Fitting a nanobody to a PqqD family chaperone

A phenylalanine next to a pair of glutamates marks the site on this target, a PqqD family peptide modification chaperone from a Pseudomonadota bacterium. The binder is a nanobody. All structures and binding outcomes here are computed predictions, not measurements.

Target sequence: MEKMTVKISEDVFERLEEDNLKQAEEALAKGMFEVAENLGVLTLIKSGLMTQLNIMGYHIWNKIKESKTVPQLAEEISKDFEVPYETALEDVKVFLKDLIDSGFVIYE

Starting binder: EVQLVESGGGVVQPGGSLRLSCVASRITVSSSSMAWYRQTPGNQRDWLATISRRGYTFYADSVKGRFTVSRDNAKNTVYLQMNSLRPEDTALYYCRDDKNDYWGQGTLVTVSS

Predicted starting complex, target first:
């Protein structure tokens, strides 16, 4: 599992919520992280199922597009946000589980 | 009531360093995103840095690479390490609990020759 690559499932439709992304970025610039985290900035649609990612989920989603293993994702998140690797790994696994269970992400 | 008490401000020469502390009571600092802001007379408070509940850190462009936010959960304290200080960093520095929107009273930093 830890050596497996994750990738976006086929036929996933992405819709960037541009107004919400702008609002989330403006909130972050003012340090209003609760506001930013509660905005859905990317909508994912597959086979009638729809879900939204906040700005953090959007960041991870874009990394998945670059064909990464779970440890690689966690290492990059740990570096990007100066968080312990173990914490980043736990968070990435939770995020991926939710998307894998919903069919948006698969193991390769 | 959440109480946030900043300390560590003072007068420092350009290029110097200071570490600010924010001691919290009636909230665990790891249960909210904790942030640092600063304010100069006649201006709005500017966001500088945040440490999230999970320990993720974020910085304004103006301080990235010079300032570091951190947290000591055992002491219920958030820190701001300020390096390479410049005269324009002179301000009143505030700690903020983002979840509850509570502010401390601030600690003054003066960067002057």

Residues are numbered sequentially along each chain, without antibody numbering. That phenylalanine is target F33, and binder W47, T50, F58 and D98 initially surround it. In CDR2, binder R53 pairs with target E34 and E37, R54 pairs with target E90 and D91, and T57 hydrogen-bonds to the backbone of target F81. Every change below is made in the binder.

1. Problem: With Y to M at position 56 and D to E at position 98, is the mutant predicted to bind more tightly or more loosely than the starting design? Solution: Much more loosely. Binder Y56 rests on target I77, F81 and V83 and hydrogen-bonds to D91, while binder D98, in CDR3, bonds to the backbone of target F33 and E34. The mutant has no reliable pose. Methionine lacks both ring and hydroxyl, which may matter, but either change could be responsible.

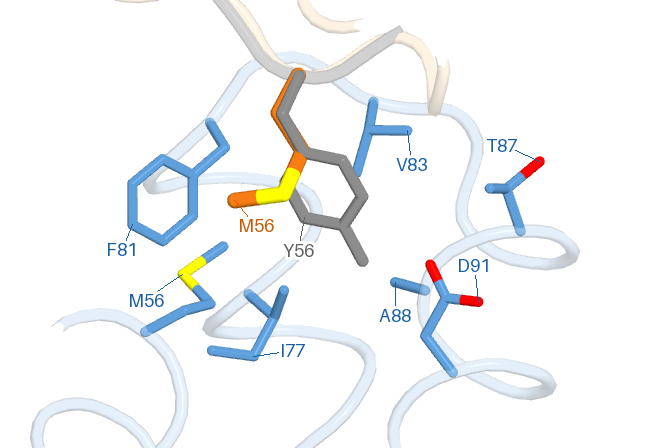
Y to M at position 56, overlaid on the earlier pose near target I77, F81, V83 and D91, with the old side chain gray, the new one orange and target residues blue. Only one of the repeated predictions is pictured each time, with dashes for its possible hydrogen bonds; only those that persist from model to model count as bonds in the text.

2. Problem: Are S to R at position 33 and G to R at position 55 neutral for predicted binding? Solution: No, they are very detrimental. Binder S33, in CDR1, only grazes target F33, and binder G55 grazes target F81, E82 and V83. Long arginines may crowd these spots, though no dependable pose emerges to show it.

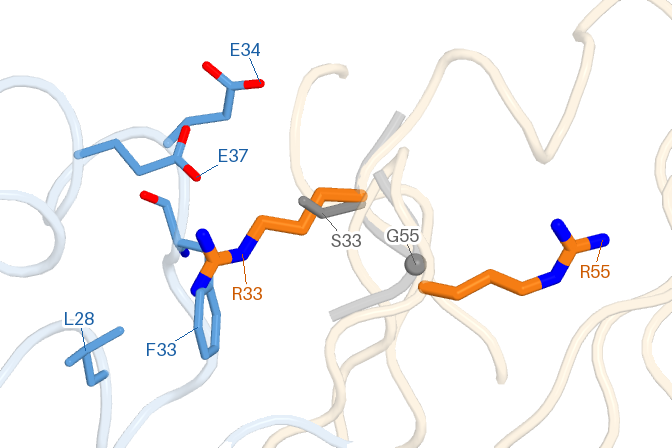
S to R at position 33 and G to R at position 55, overlaid on the earlier pose near target F33, E34 and E37.

3. Problem: Do Y to W at position 56 and Y to K at position 59 weaken predicted binding? Solution: No, they strengthen it. Binder W56 keeps the tyrosine's contacts, including the bond to target D91, and also reaches target M56. Binder K59 forms a salt bridge with target E82, which the tyrosine only brushed. Added burial and charge pairing could both help, although binder Y37 loses its bond to the backbone of target G31. Both changes carry forward.

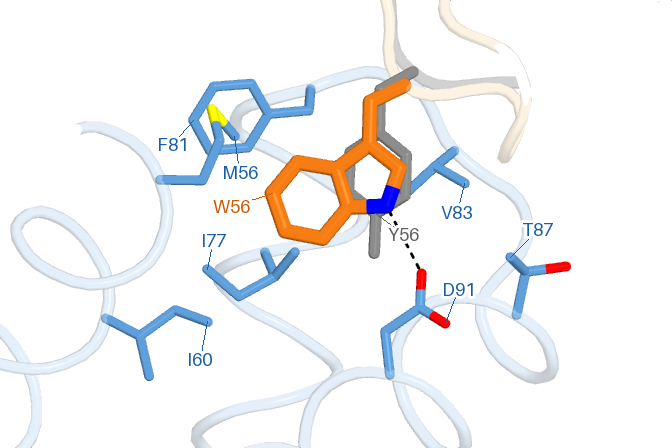
Y to W at position 56 among target M56, I77, F81, V83 and D91.

4. Problem: The claim is that R to F at position 96 with K to N at position 99 improves on the best design so far. Do you agree? Solution: Disagree; predicted binding is far worse. In CDR3, position 96 gives up a faint contact with target G31, and position 99 trades packing on target E34 for a hydrogen bond. Packing around target F33 also shifts. Removing positive charges near an acidic site may be the cost.

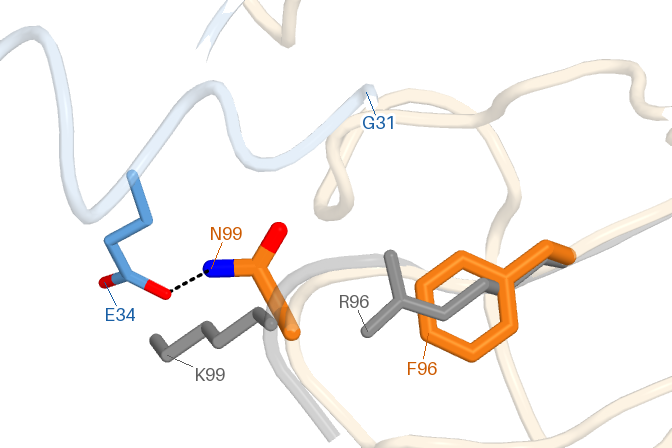
R to F at position 96 and K to N at position 99 near target G31 and E34.

5. Problem: Would predicted binding be better or worse after G to E at position 55 and F to W at position 58? Solution: Better. Binder E55 settles against target P84. Binder W58 retains the phenylalanine's contacts with target F33, M56 and F81 and adds L28, plausibly filling this hydrophobic patch more fully. Binder S33 and S52 now meet target F33, while binder W47 moves from it to L28. Both changes carry forward, with their separate contributions unknown.

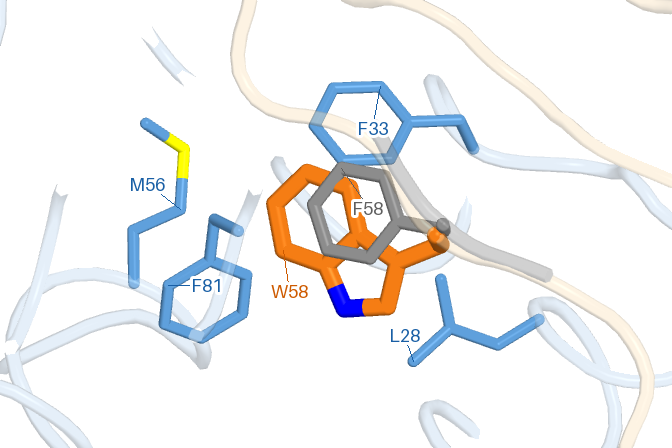
F to W at position 58 among target L28, F33, M56 and F81.

6. Problem: Suppose S to V at position 52 and K to N at position 99 were present. Would predicted binding be poorer than in the best design so far? Solution: Yes, far poorer. Binder S52 lies against target F33 and binder K99 against target E34, but the mutant finds no convincing placement. Branched valine may fit badly, or the lysine's charge may be missed, as suspected in mutant 4.

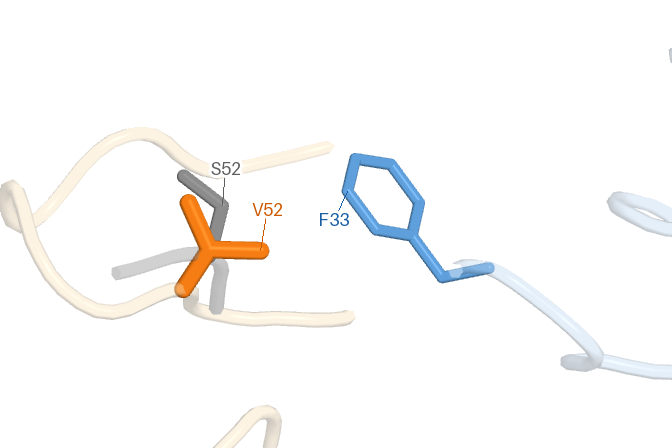
S to V at position 52 beside target F33.

7. Problem: Do S to D at position 33 and S to V at position 52 give a tighter or a looser predicted complex? Solution: A much looser one. Both serines touch target F33, and binder S33 also hydrogen-bonds to target E34. Aspartate would bring a negative charge toward that glutamate, but the pose is too uncertain to separate this from the valine's effect.

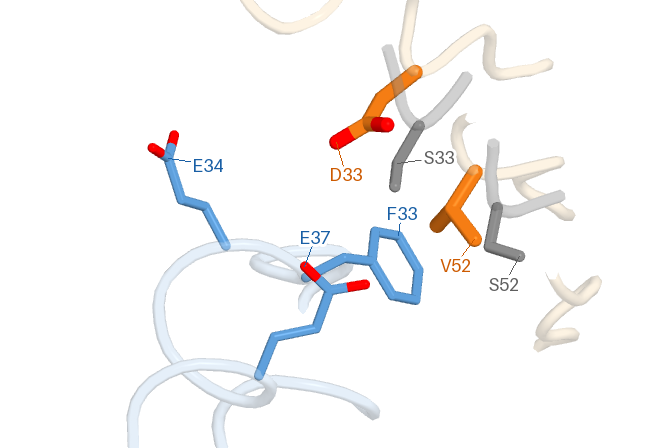
S to D at position 33 and S to V at position 52 near target F33, E34 and E37.

8. Problem: Is R to S at position 53 with W to M at position 56 neutral in the prediction? Solution: No, it is strongly detrimental, and no clear pose results. Serine cannot replace binder R53's salt bridges to target E34 and E37. Methionine offers less surface than tryptophan to target M56, I60, I77, F81 and V83, and no comparable hydrogen bond to D91. Either loss could suffice.

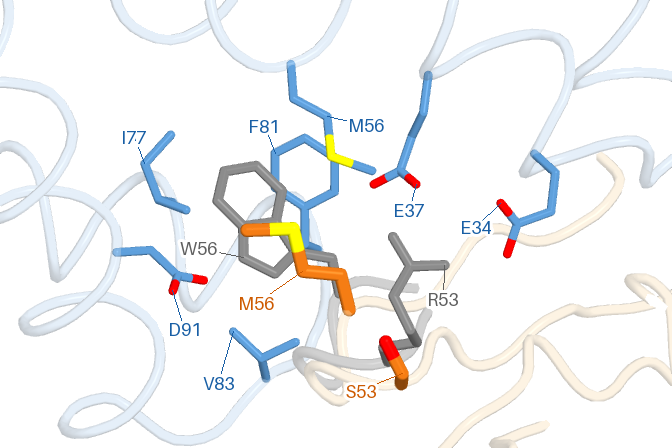
R to S at position 53 and W to M at position 56 near target E34, E37, I77, F81 and D91.

9. Problem: Do S to A at position 33 and S to Y at position 52 weaken modelled binding? Solution: Yes, greatly. Binder A33 loses the bond to target E34 and scarcely reaches target F33. Binder Y52 keeps that ring contact and gains a bond to target E37. Binder R54 gains target T87, while W56 exchanges I60 for packing on D91. The lost serine bond may matter, but these mixed contacts do not explain so large a drop.

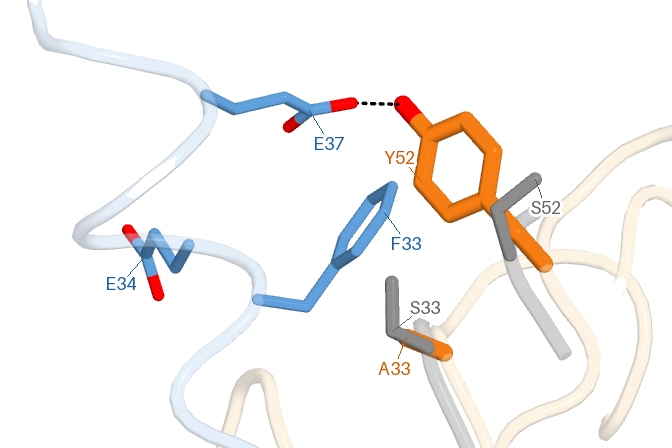
S to A at position 33 and S to Y at position 52 near target F33, E34 and E37.

10. Problem: The claim is that S to D at position 33 with D to S at position 98 beats the best design so far. Do you agree? Solution: Disagree; it is predicted to bind much worse. Binder D33 still touches target F33 but loses the bond to E34. Binder S98 makes no lasting contact, whereas the aspartate touched target M32 and E34 and bonded to the backbone of F33 and E34. Those bonds may outweigh the aspartate's repulsion from E34.

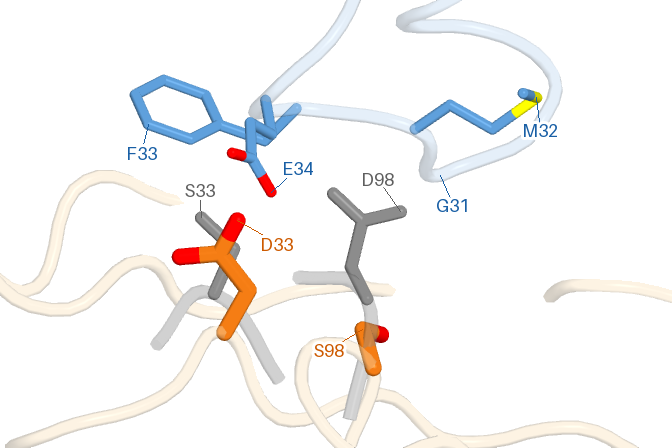
S to D at position 33 and D to S at position 98 near target M32, F33 and E34.

11. Problem: Would modelled binding be better or worse after W to Y at position 58 and D to E at position 98? Solution: Far worse, with no trustworthy pose. Tyrosine is smaller than the tryptophan spanning target L28, F33, M56 and F81, and glutamate extends the acid that meets the target backbone. Either conservative change might disturb a close fit.

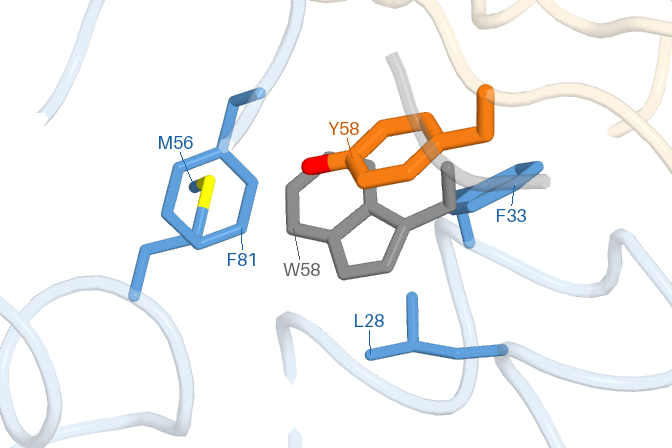
W to Y at position 58 among target L28, F33, M56 and F81.

12. Problem: Suppose R to S at position 53 and D to E at position 98 were present. Would predicted binding be poorer? Solution: Yes, much poorer. Binder S53 loses the salt bridges to target E34 and E37. Binder E98 keeps the backbone bonds, packs on target M32 and F33, and no longer holds its charge close to E34. The missing arginine looks the likelier cause, although glutamate also appears in mutants 1 and 11.

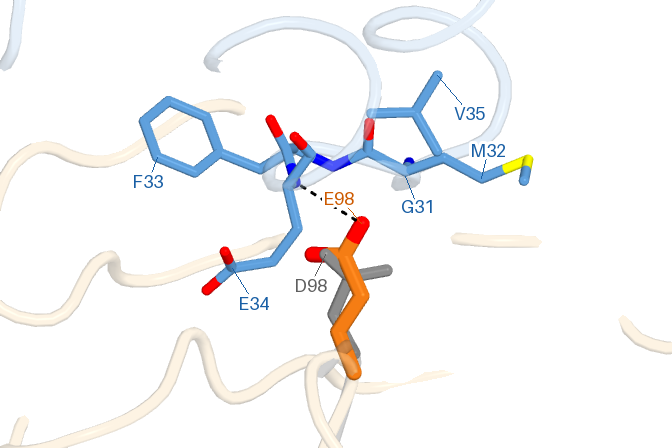
D to E at position 98 beside target M32, F33 and E34.

13. Problem: With E to Y at position 55 and D to L at position 98, is predicted binding tighter or looser? Solution: Far looser, and the binder's placement is uncertain. Tyrosine replaces the glutamate resting on target P84, with unknown effect. Leucine's side chain cannot accept hydrogen bonds from the backbone of target F33 and E34, a plausible handicap.

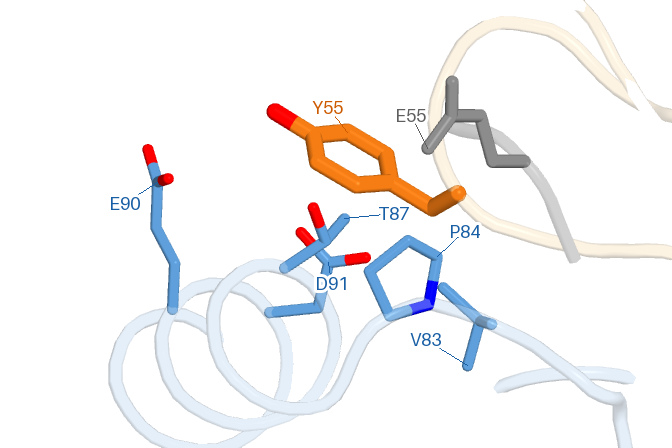
E to Y at position 55, overlaid on the earlier pose near target V83, P84 and T87.

14. Problem: Are R to L at position 53 and R to M at position 96 neutral for computed binding? Solution: No, they are highly detrimental. Neither new side chain stays in touch with the target. Binder R96 only skimmed target G31, whereas R53 paired with target E34 and E37, so those salt bridges are probably the larger loss.

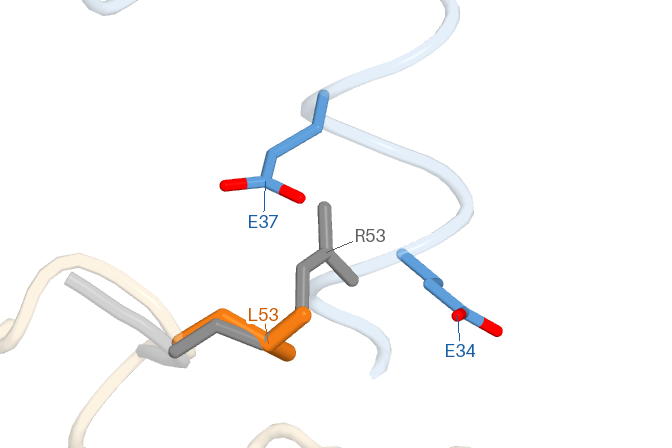
R to L at position 53 near target E34 and E37.

15. Problem: Do W to S at position 56 and D to R at position 98 weaken predicted binding? Solution: Yes, severely, leaving no credible pose. Serine is too small to cover the patch around target I77 and F81. Arginine might seem suited to target E34, but it donates hydrogen bonds where the target backbone appears to need an acceptor.

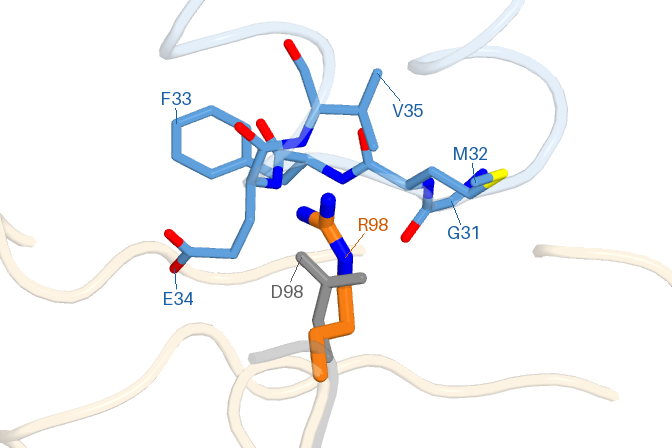
D to R at position 98, overlaid on the earlier pose near target M32, F33 and E34.

16. Problem: The claim is that S to A at position 33 with T to E at position 57 improves on the best design so far. Do you agree? Solution: Disagree; modelled binding is far worse. Binder A33 touches target F33 but cannot bond to E34. Binder E57 preserves the backbone pairing with target F81, yet loses threonine's additional bond there and brings a like charge near target E82. Both lost bonds and repulsion may contribute.

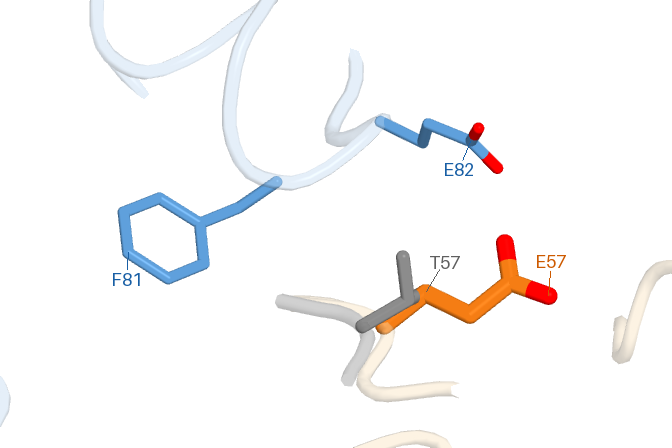
T to E at position 57 beside target F81 and E82.

17. Problem: Would predicted binding be better or worse after R to P at position 53 and R to L at position 54? Solution: Much worse, with no settled pose. The changes remove the binder's positive partners for target E34, E37, E90 and D91, a likely cause. Proline may also distort CDR2.

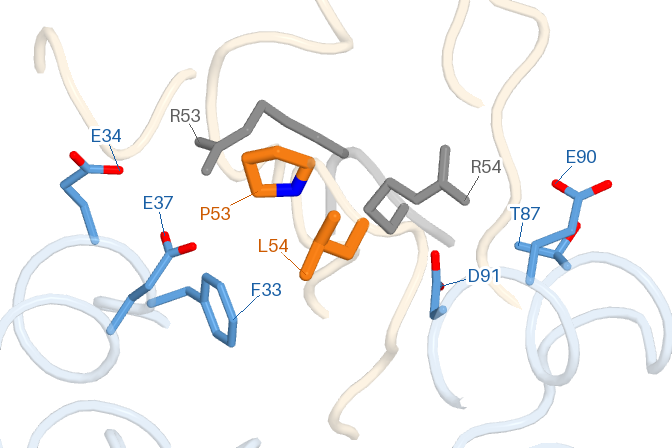
R to P at position 53 and R to L at position 54 near target E34, E37, E90 and D91.

18. Problem: Suppose K to H at position 59 and D to Y at position 98 were present. Would computed binding be poorer? Solution: Yes, far poorer, and no reliable pose is found. Mostly uncharged histidine is a weak substitute in the salt bridge to target E82, and bulky tyrosine probably cannot reproduce aspartate's bonds to the target backbone.

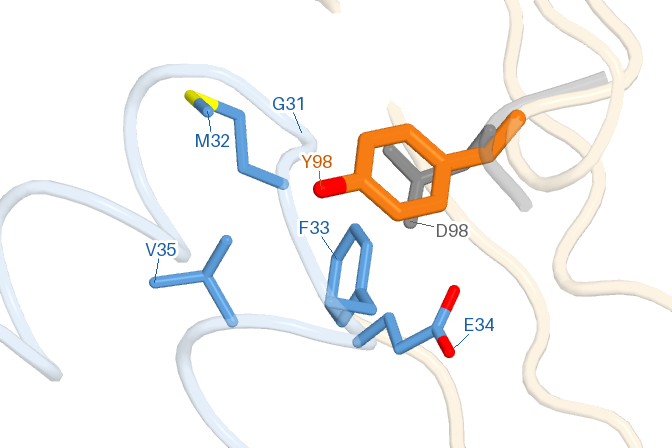
D to Y at position 98 near target M32, F33 and E34.

The best design overall is mutant 5, carrying G to E at position 55, Y to W at position 56, F to W at position 58 and Y to K at position 59. It is predicted to bind far better than the starting design, with moderate confidence in its interface.

Final binder: EVQLVESGGGVVQPGGSLRLSCVASRITVSSSSMAWYRQTPGNQRDWLATISRREWTWKADSVKGRFTVSRDNAKNTVYLQMNSLRPEDTALYYCRDDKNDYWGQGTLVTVSS

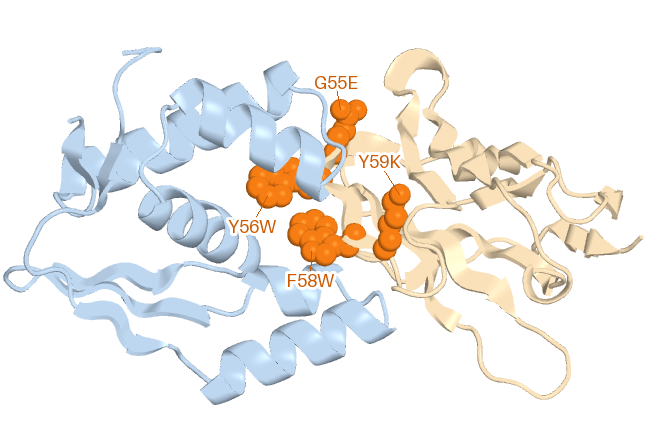
The final complex, with the target pale blue, the binder pale orange and the changed side chains as orange spheres.

Because changes came in pairs, each position's role remains an inference. The predictions favor large aromatics over the target's hydrophobic surface: binder W56 against target M56, I60, I77, F81 and V83, with a bond to D91, and binder W58 against target L28, F33, M56 and F81. They favor positive charges at the acidic margins, with binder R53 facing E34 and E37, R54 facing E90 and D91, K59 facing E82, and K99 beside E34.

They also favor keeping small polar residues where the fit is close: binder S33 and S52 beside target F33, T57 at the backbone of target F81, and D98 at the backbone of target F33 and E34. Binder E55 is accommodated against target P84, while framework Y37 and W47 hold the stretch from target L28 to G31. The predictions argue against shrinking the aromatics, stripping the positive charges, enlarging the serines, adding acids beside target E34 or E82, and replacing binder D98.